An arginine in a loop stood out at one edge of this mostly helical site on a HEAT repeat domain-containing protein from Providencia. The starting design was an 84-residue minibinder. Every structure and binding effect described here was computed, not measured.

Target sequence: MDKTIVTLLTNLTFRINDEVKVAAILALGDYKATIEYQEAIFRIINLCEDPNKEIAVSAINTLRKLSVHFIPN

Starting binder: SPEAKARLEKRRDMIVEILLRLENAPPKYDNVIVSLLKNLIIAMRGIEKVEEAMARGEEVDPDYVGGVSIPDLLSSVEETIAQI

The two are predicted to dock like this:
């Protein structure tokens, strides 16, 4: 169940509309289960380098938020 | 409680169905997708808070978190989705 939700939110980060990307990134950051799924984490890391500054900043802030729950070894 | 747990699972199933519709929606609905995602995350955080409280053994109302009715919020999202 959690994997399905995280996967679908991650898929929404691939839509061309930048406002959809930002909303999906923020949703992943507010959902604790995201930390457990490497595919989602790697996508957010990639988005930190997005040419759109709003997307990149949202992705960086989301990683900081998720890191409180932690990224284990 | 088994009844509270069953209600939370039903809410999670609703969220999955909504997300499937959003993922498959044509790009002309992107502004609707943004609005619905904001509401969905409120519901998802509410479910997480209820589950955490239940894991601590606390007695909680699975339908209300922070003055927000989770089922009402999801019903509003479903009404919007029905028009996509």
């Amino acid at each position: 169940m959690d994997k399905t939700i995280v996967t679908l939110l991650t898929n929404l980060t691939f839509r061309i509309n930048d406002e959809v990307k930002v909303a999906a990134i923020l949703a992943l950051g507010d959902y604790k289960a995201t930390i457990e799924y490497q595919e989602a984490i790697f996508r957010i890391i990639n988005l930190c380098e997005d040419p759109n500054k709003e997307i990149a900043v949202s992705a960086i802030n989301t990683l900081r938020k998720l890191s409180v729950h932690f990224i284990p070894n | 409680s088994p009844e509270a747990k069953a209600r939370l699972e039903k809410r999670r199933d609703m969220i999955v169905e909504i997300l499937l519709r959003l993922e498959n929606a044509p790009p002309k609905y992107d502004n609707v997708i943004v609005s619905l995602l904001k509401n969905l995350i409120i519901a998802m955080r509410g479910i997480e808070k209820v589950e955490e409280a239940m894991a601590r053994g606390e007695e909680v109302d699975p339908d209300y978190v922070g003055g927000v009715s989770i089922p009402d919020l999801l019903s509003s999202v479903e009404e919007t989705i029905a028009q996509i």

That arginine, target R15, formed a salt bridge with binder D30 and hydrogen-bonded to the binder backbone around the end of helix 1. Binder helix 1 lay along target I5, L8 and L9, while helix 2 crossed target V20, A27 and Y31. Each mutant was made from the baseline, meaning the best design so far. Residues belong to the binder unless marked as the target's.

## L20Y and I41Y

L20 in helix 1 touched target L8, and I41 in helix 2 sat against target A27 and D30. Two tyrosines were predicted to hurt binding. Y20 added target T4, but Y41 lost target A27, and the E52 salt bridge to target K32 disappeared. One or both rings may have been too bulky.

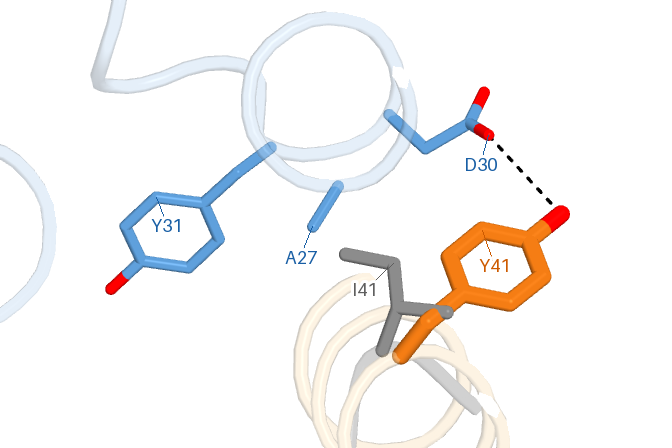
I41Y beside target A27, D30 and Y31, with the old side chain gray, the new one orange and target residues blue. The close-ups each come from a single predicted structure, whose polar contacts are dashed; a bond that most other predictions lack is treated as absent in the text.

## L22V and D30V

L22 met target R15 through its backbone, while D30 paired with that arginine and touched target N17 and V20. The predicted effect on affinity was strongly detrimental. V22 kept its hydrogen bond and reached target L12, but V30 retained only target N17. Losing the salt bridge was the likeliest cost.

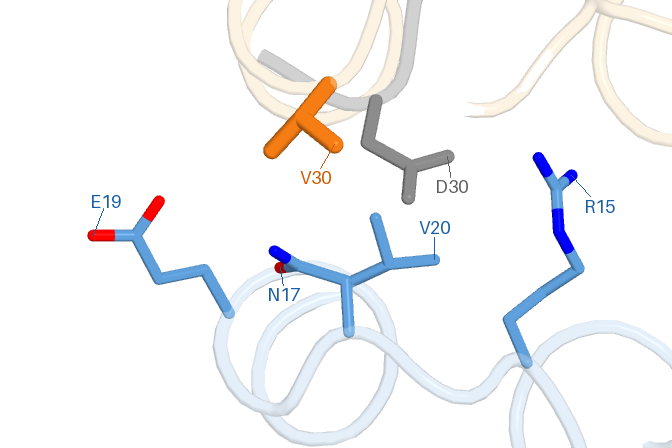
D30V beside target R15, N17, E19 and V20.

## D13R and E23H

In helix 1, D13 grazed target M1, and E23 hydrogen-bonded to target N11 and R15. On this prediction, the pair would leave binding about the same, and it was not kept. R13 settled against target M1, while H23 touched target L8 and N11 without the N11 hydrogen bond. Extra packing may have offset that loss.

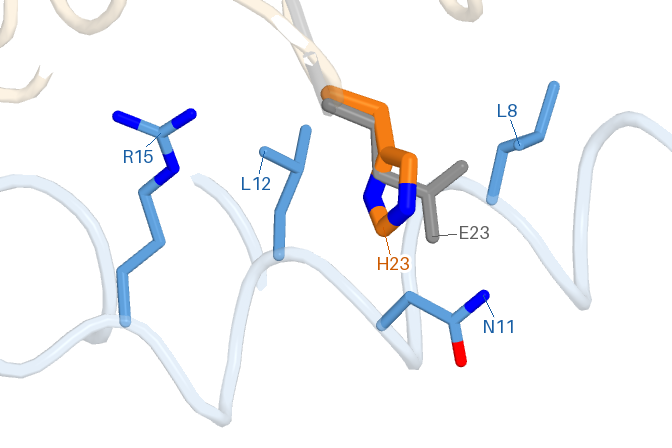
E23H beside target L8, N11, L12 and R15.

## M44R and E48Q

In helix 2, M44 lay against target I5 and Y31, and E48 contacted target Y31 and K32. These mutations hurt modelled binding. R44 kept only target Y31, Q48 made no lasting contact, and helix 1 lost hydrogen bonds to target Y31 and N11. A charge at 44 probably suited this hydrophobic patch poorly.

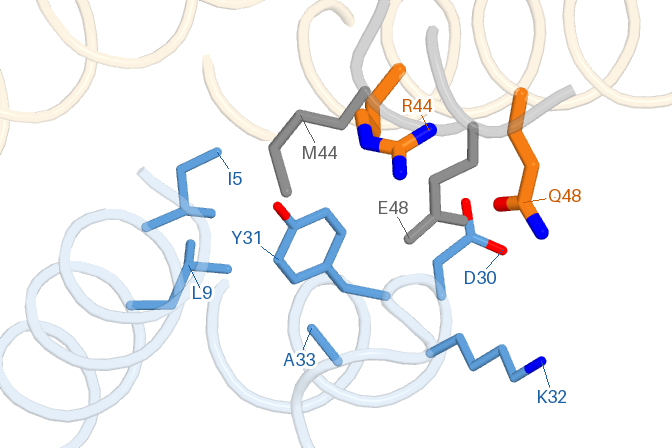
M44R and E48Q beside target I5, L9, D30, Y31, K32 and A33.

## R7K and M44F

R7 had no stable target contact, and M44 touched target I5 and Y31. The computed effect on affinity was beneficial, and both mutations entered the baseline. K7 stayed off the interface, whereas F44 spread across target L9, A27, D30 and Y31, and I41 gained target L26. The flat, nonpolar ring probably filled the patch well enough to outweigh lost contacts with target K32, although it was never tested alone.

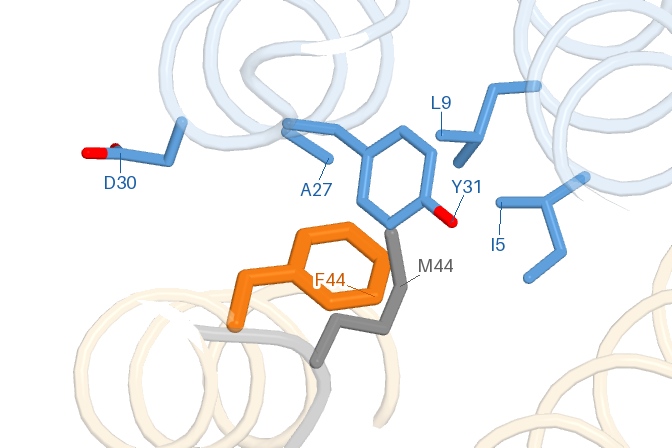
M44F beside target I5, L9, A27, D30 and Y31.

## I15L and F44W

I15 in helix 1 rested on target I5, and F44 covered its new patch. This pair was expected to weaken binding. L15 came away from the target, W44 lost target D30, and I41 lost target L26. Both replacements were hydrophobic, so shape was the more plausible problem.

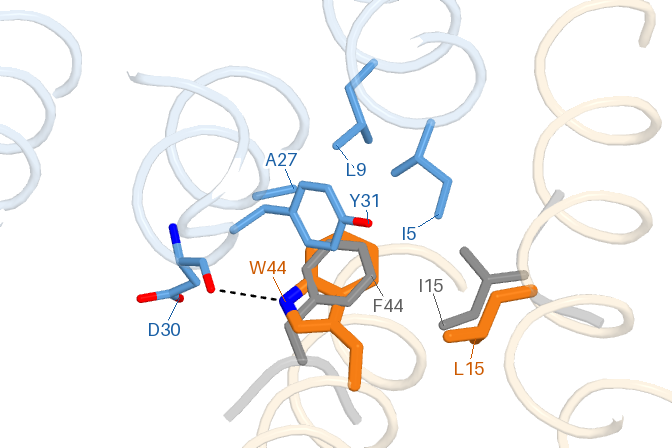
F44W and I15L beside target I5, L9, A27, D30 and Y31.

## I15P and E48R

I15 touched target I5, while E48 now only brushed target D30, K32 and H69. The mutations hurt predicted binding badly. P15 still met target I5 and R48 formed a salt bridge with target D30, but R12 lost its hold on target M1, D2 and Y31. Proline lacks a backbone hydrogen-bond donor and probably distorted helix 1.

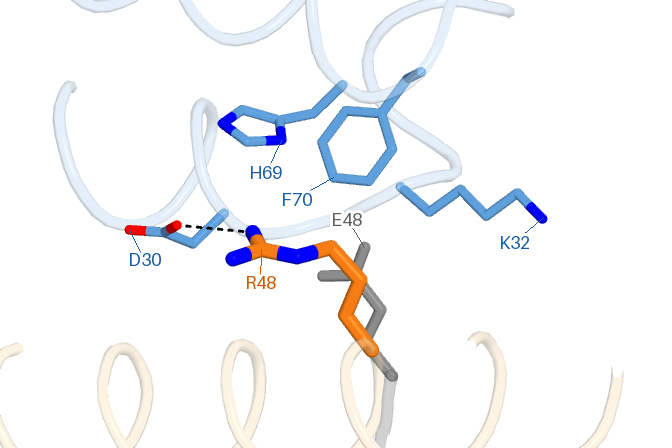
E48R beside target D30, K32, H69 and F70.

## E23T and L37P

E23 contacted target L8, N11 and R15, and L37 nestled against target L12, A23 and A24. The expected effect on affinity was severely detrimental. T23 traded target N11 for L12, and P37 reached only target A23. Proline likely both removed central packing and strained helix 2.

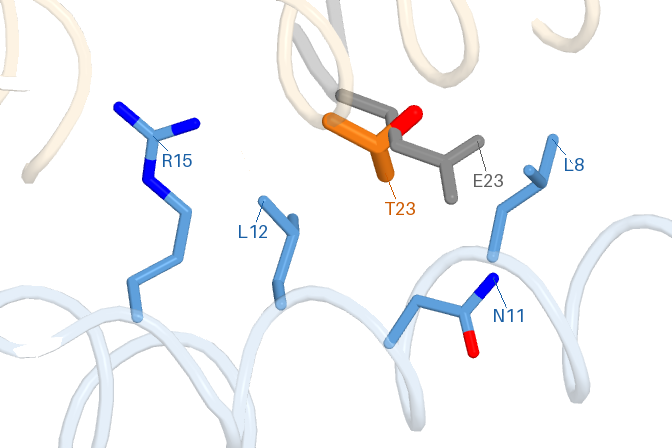
E23T beside target L8, N11, L12 and R15.

## L19A and V34G

L19 in helix 1 spanned target I5, L8 and L9, while V34 in helix 2 touched target E19 and V20. By this prediction, binding would be much weaker. A19 kept only target L8, G34 merely skimmed target A23, and F44 lost target L9. The smaller residues presumably left gaps, and glycine may also have loosened its helix.

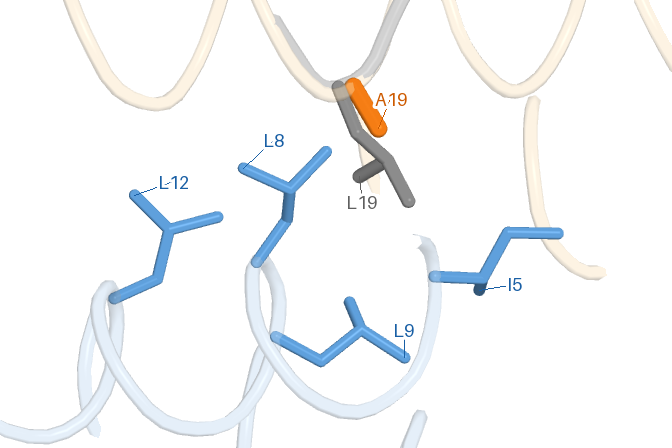
L19A beside target I5, L8, L9 and L12.

## I33W and V34W

I33 and V34 both leaned on target V20, with V34 also touching target E19. Two tryptophans greatly hurt predicted binding. The binder could not be placed reliably, so there were no new contacts to interpret. Crowding around target V20 was a reasonable guess.

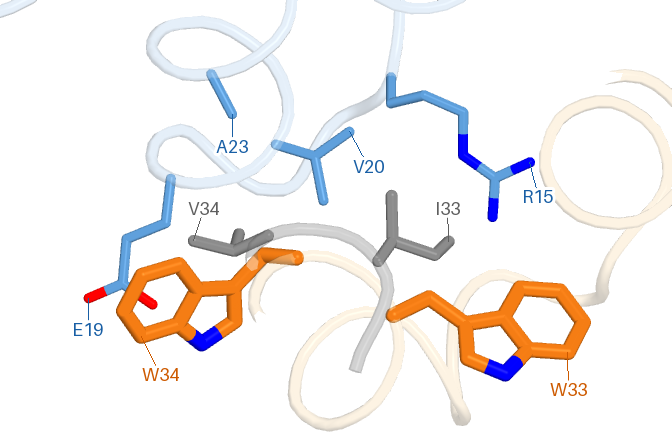
V34W and I33W with target R15, E19, V20 and A23.

## D30E and E52P

D30 engaged target R15, N17 and V20, while E52, further along helix 2, no longer had a steady partner. The modelled effect on affinity was detrimental. E30 kept target N17 and V20 but lost the salt bridge, suggesting that side-chain length mattered as well as charge. P52 remained out of contact but could have disturbed the helix.

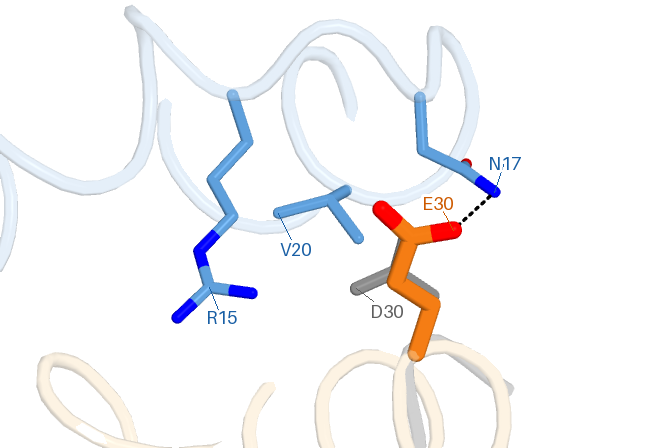
D30E beside target R15, N17 and V20.

## K5L and I18A

Neither K5 nor I18, both in helix 1, made a lasting target contact. The prediction for this pair was weaker binding. The new residues also stayed off the target, yet I15 lost target I5 and L19 lost target L9, among other shifts. Direct contacts could not explain this, though I18 may have supported the binder's own fold.

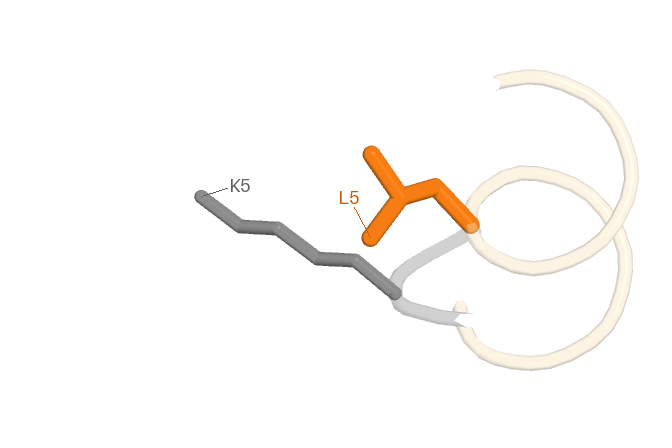
K5L, with no target residue close enough to be drawn.

## F44V and E48L

F44 covered target L9, A27, D30 and Y31, while E48 made only glancing contacts. This mutant hurt computed binding. V44 and L48 each touched only target Y31, and R45 lost a salt bridge to target D30. Valine was probably too short to stand in for the ring.

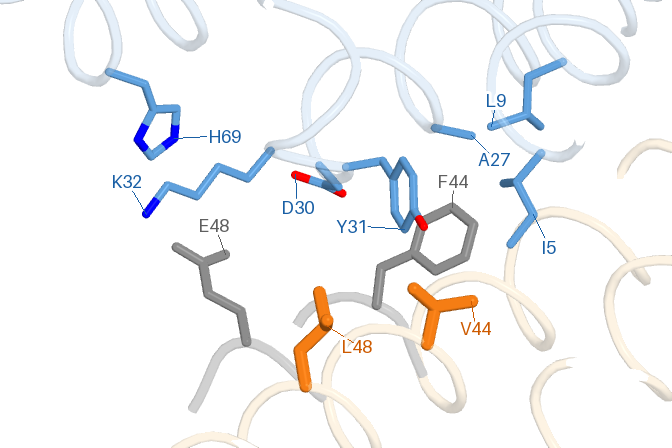
F44V and E48L beside target I5, L9, A27, D30, Y31, K32 and H69.

## L19V and L22F

L19 lay across target I5, L8 and L9, and the L22 backbone bonded to target R15. As modelled, these mutations would make binding far weaker. V19 held only target L8, while F22 touched target L12 but lost the hydrogen bond. As with alanine, a shorter residue at 19 seemed unable to span the patch, though F22 may have shared the blame.

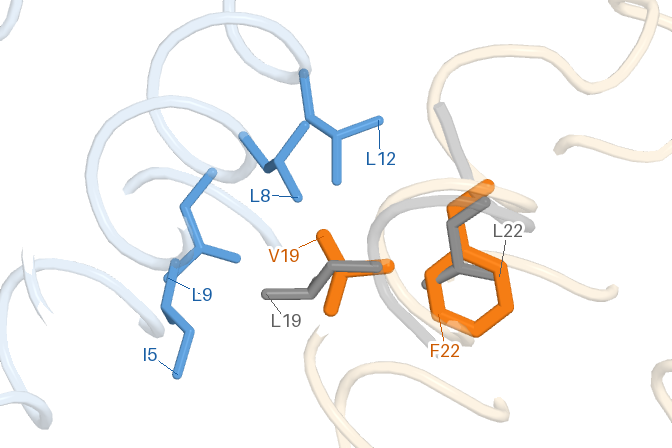
L19V and L22F beside target I5, L8, L9 and L12.

## E23S and V34F

E23 reached target L8, N11 and R15, and V34 sat on target E19 and V20. The pair was predicted to hurt binding substantially. S23 retained only the backbone bond to target R15, F34 exchanged target V20 for A23, and L37 lost target A24. Serine was likely too short, and the ring may have displaced helix 2.

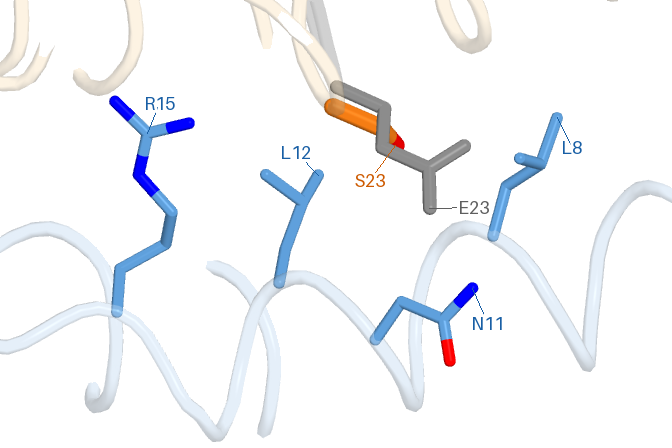
E23S beside target L8, N11, L12 and R15.

## M14I and A43V

M14 in helix 1 and A43 in helix 2 had no stable target contacts. The predicted effect on affinity was beneficial, and both mutations were kept. Neither new residue engaged the target, although R12 gained contact with target I5. The contacts explained little, but better packing within the binder was one possibility.

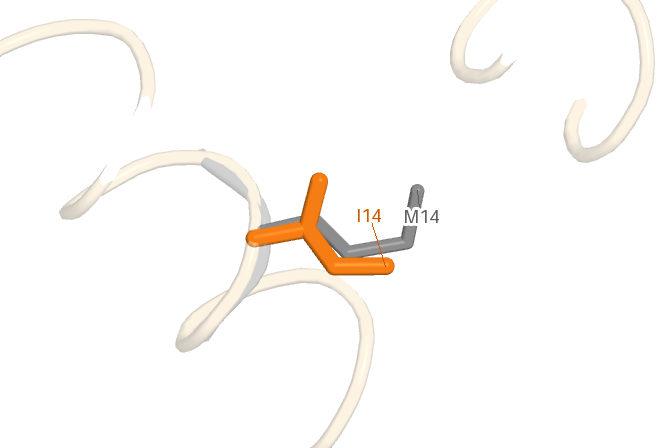
M14I, with no target residue close enough to be drawn.

The best design overall carried R7K, M14I, A43V and M44F. It was predicted to bind far better than the start, with a confidently modelled interface.

Final binder: SPEAKAKLEKRRDIIVEILLRLENAPPKYDNVIVSLLKNLIIVFRGIEKVEEAMARGEEVDPDYVGGVSIPDLLSSVEETIAQI

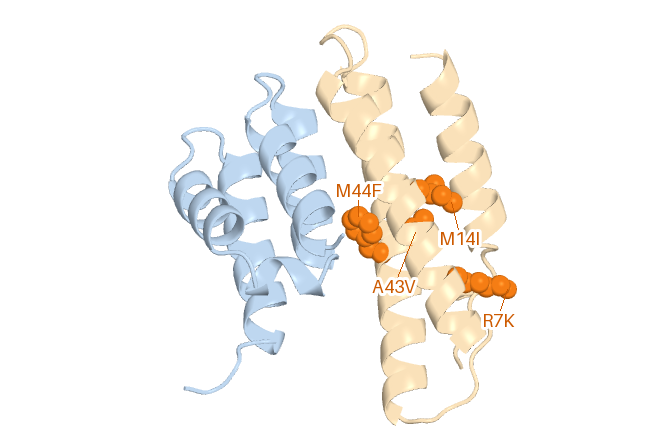
The final complex, with the target pale blue, the binder pale orange and side chains that differ from the start as orange spheres.

Since mutations always came in pairs, the preferences at single positions were inferred. The predictions favored a closely fitted hydrophobic center: I15 on target I5, leucine at 19 across target I5, L8 and L9, and leucine at 37 on target L12, A23 and A24. They favored modest branched side chains at 33, 34 and 41. At 44, against target L9, A27 and Y31, designs with phenylalanine fared better than those with methionine, tryptophan, valine or arginine.

Around that center, they favored aspartate at 30 and backbone hydrogen bonds from 22, 23 and 25 to hold target R15. Arginine at 12 served target D2 and Y31, and position 23 did best with a side chain that reached target N11. They argued against helical prolines, shorter residues at 19, aromatic bulk at 33 and 34, and assuming that a position outside the interface was free to change.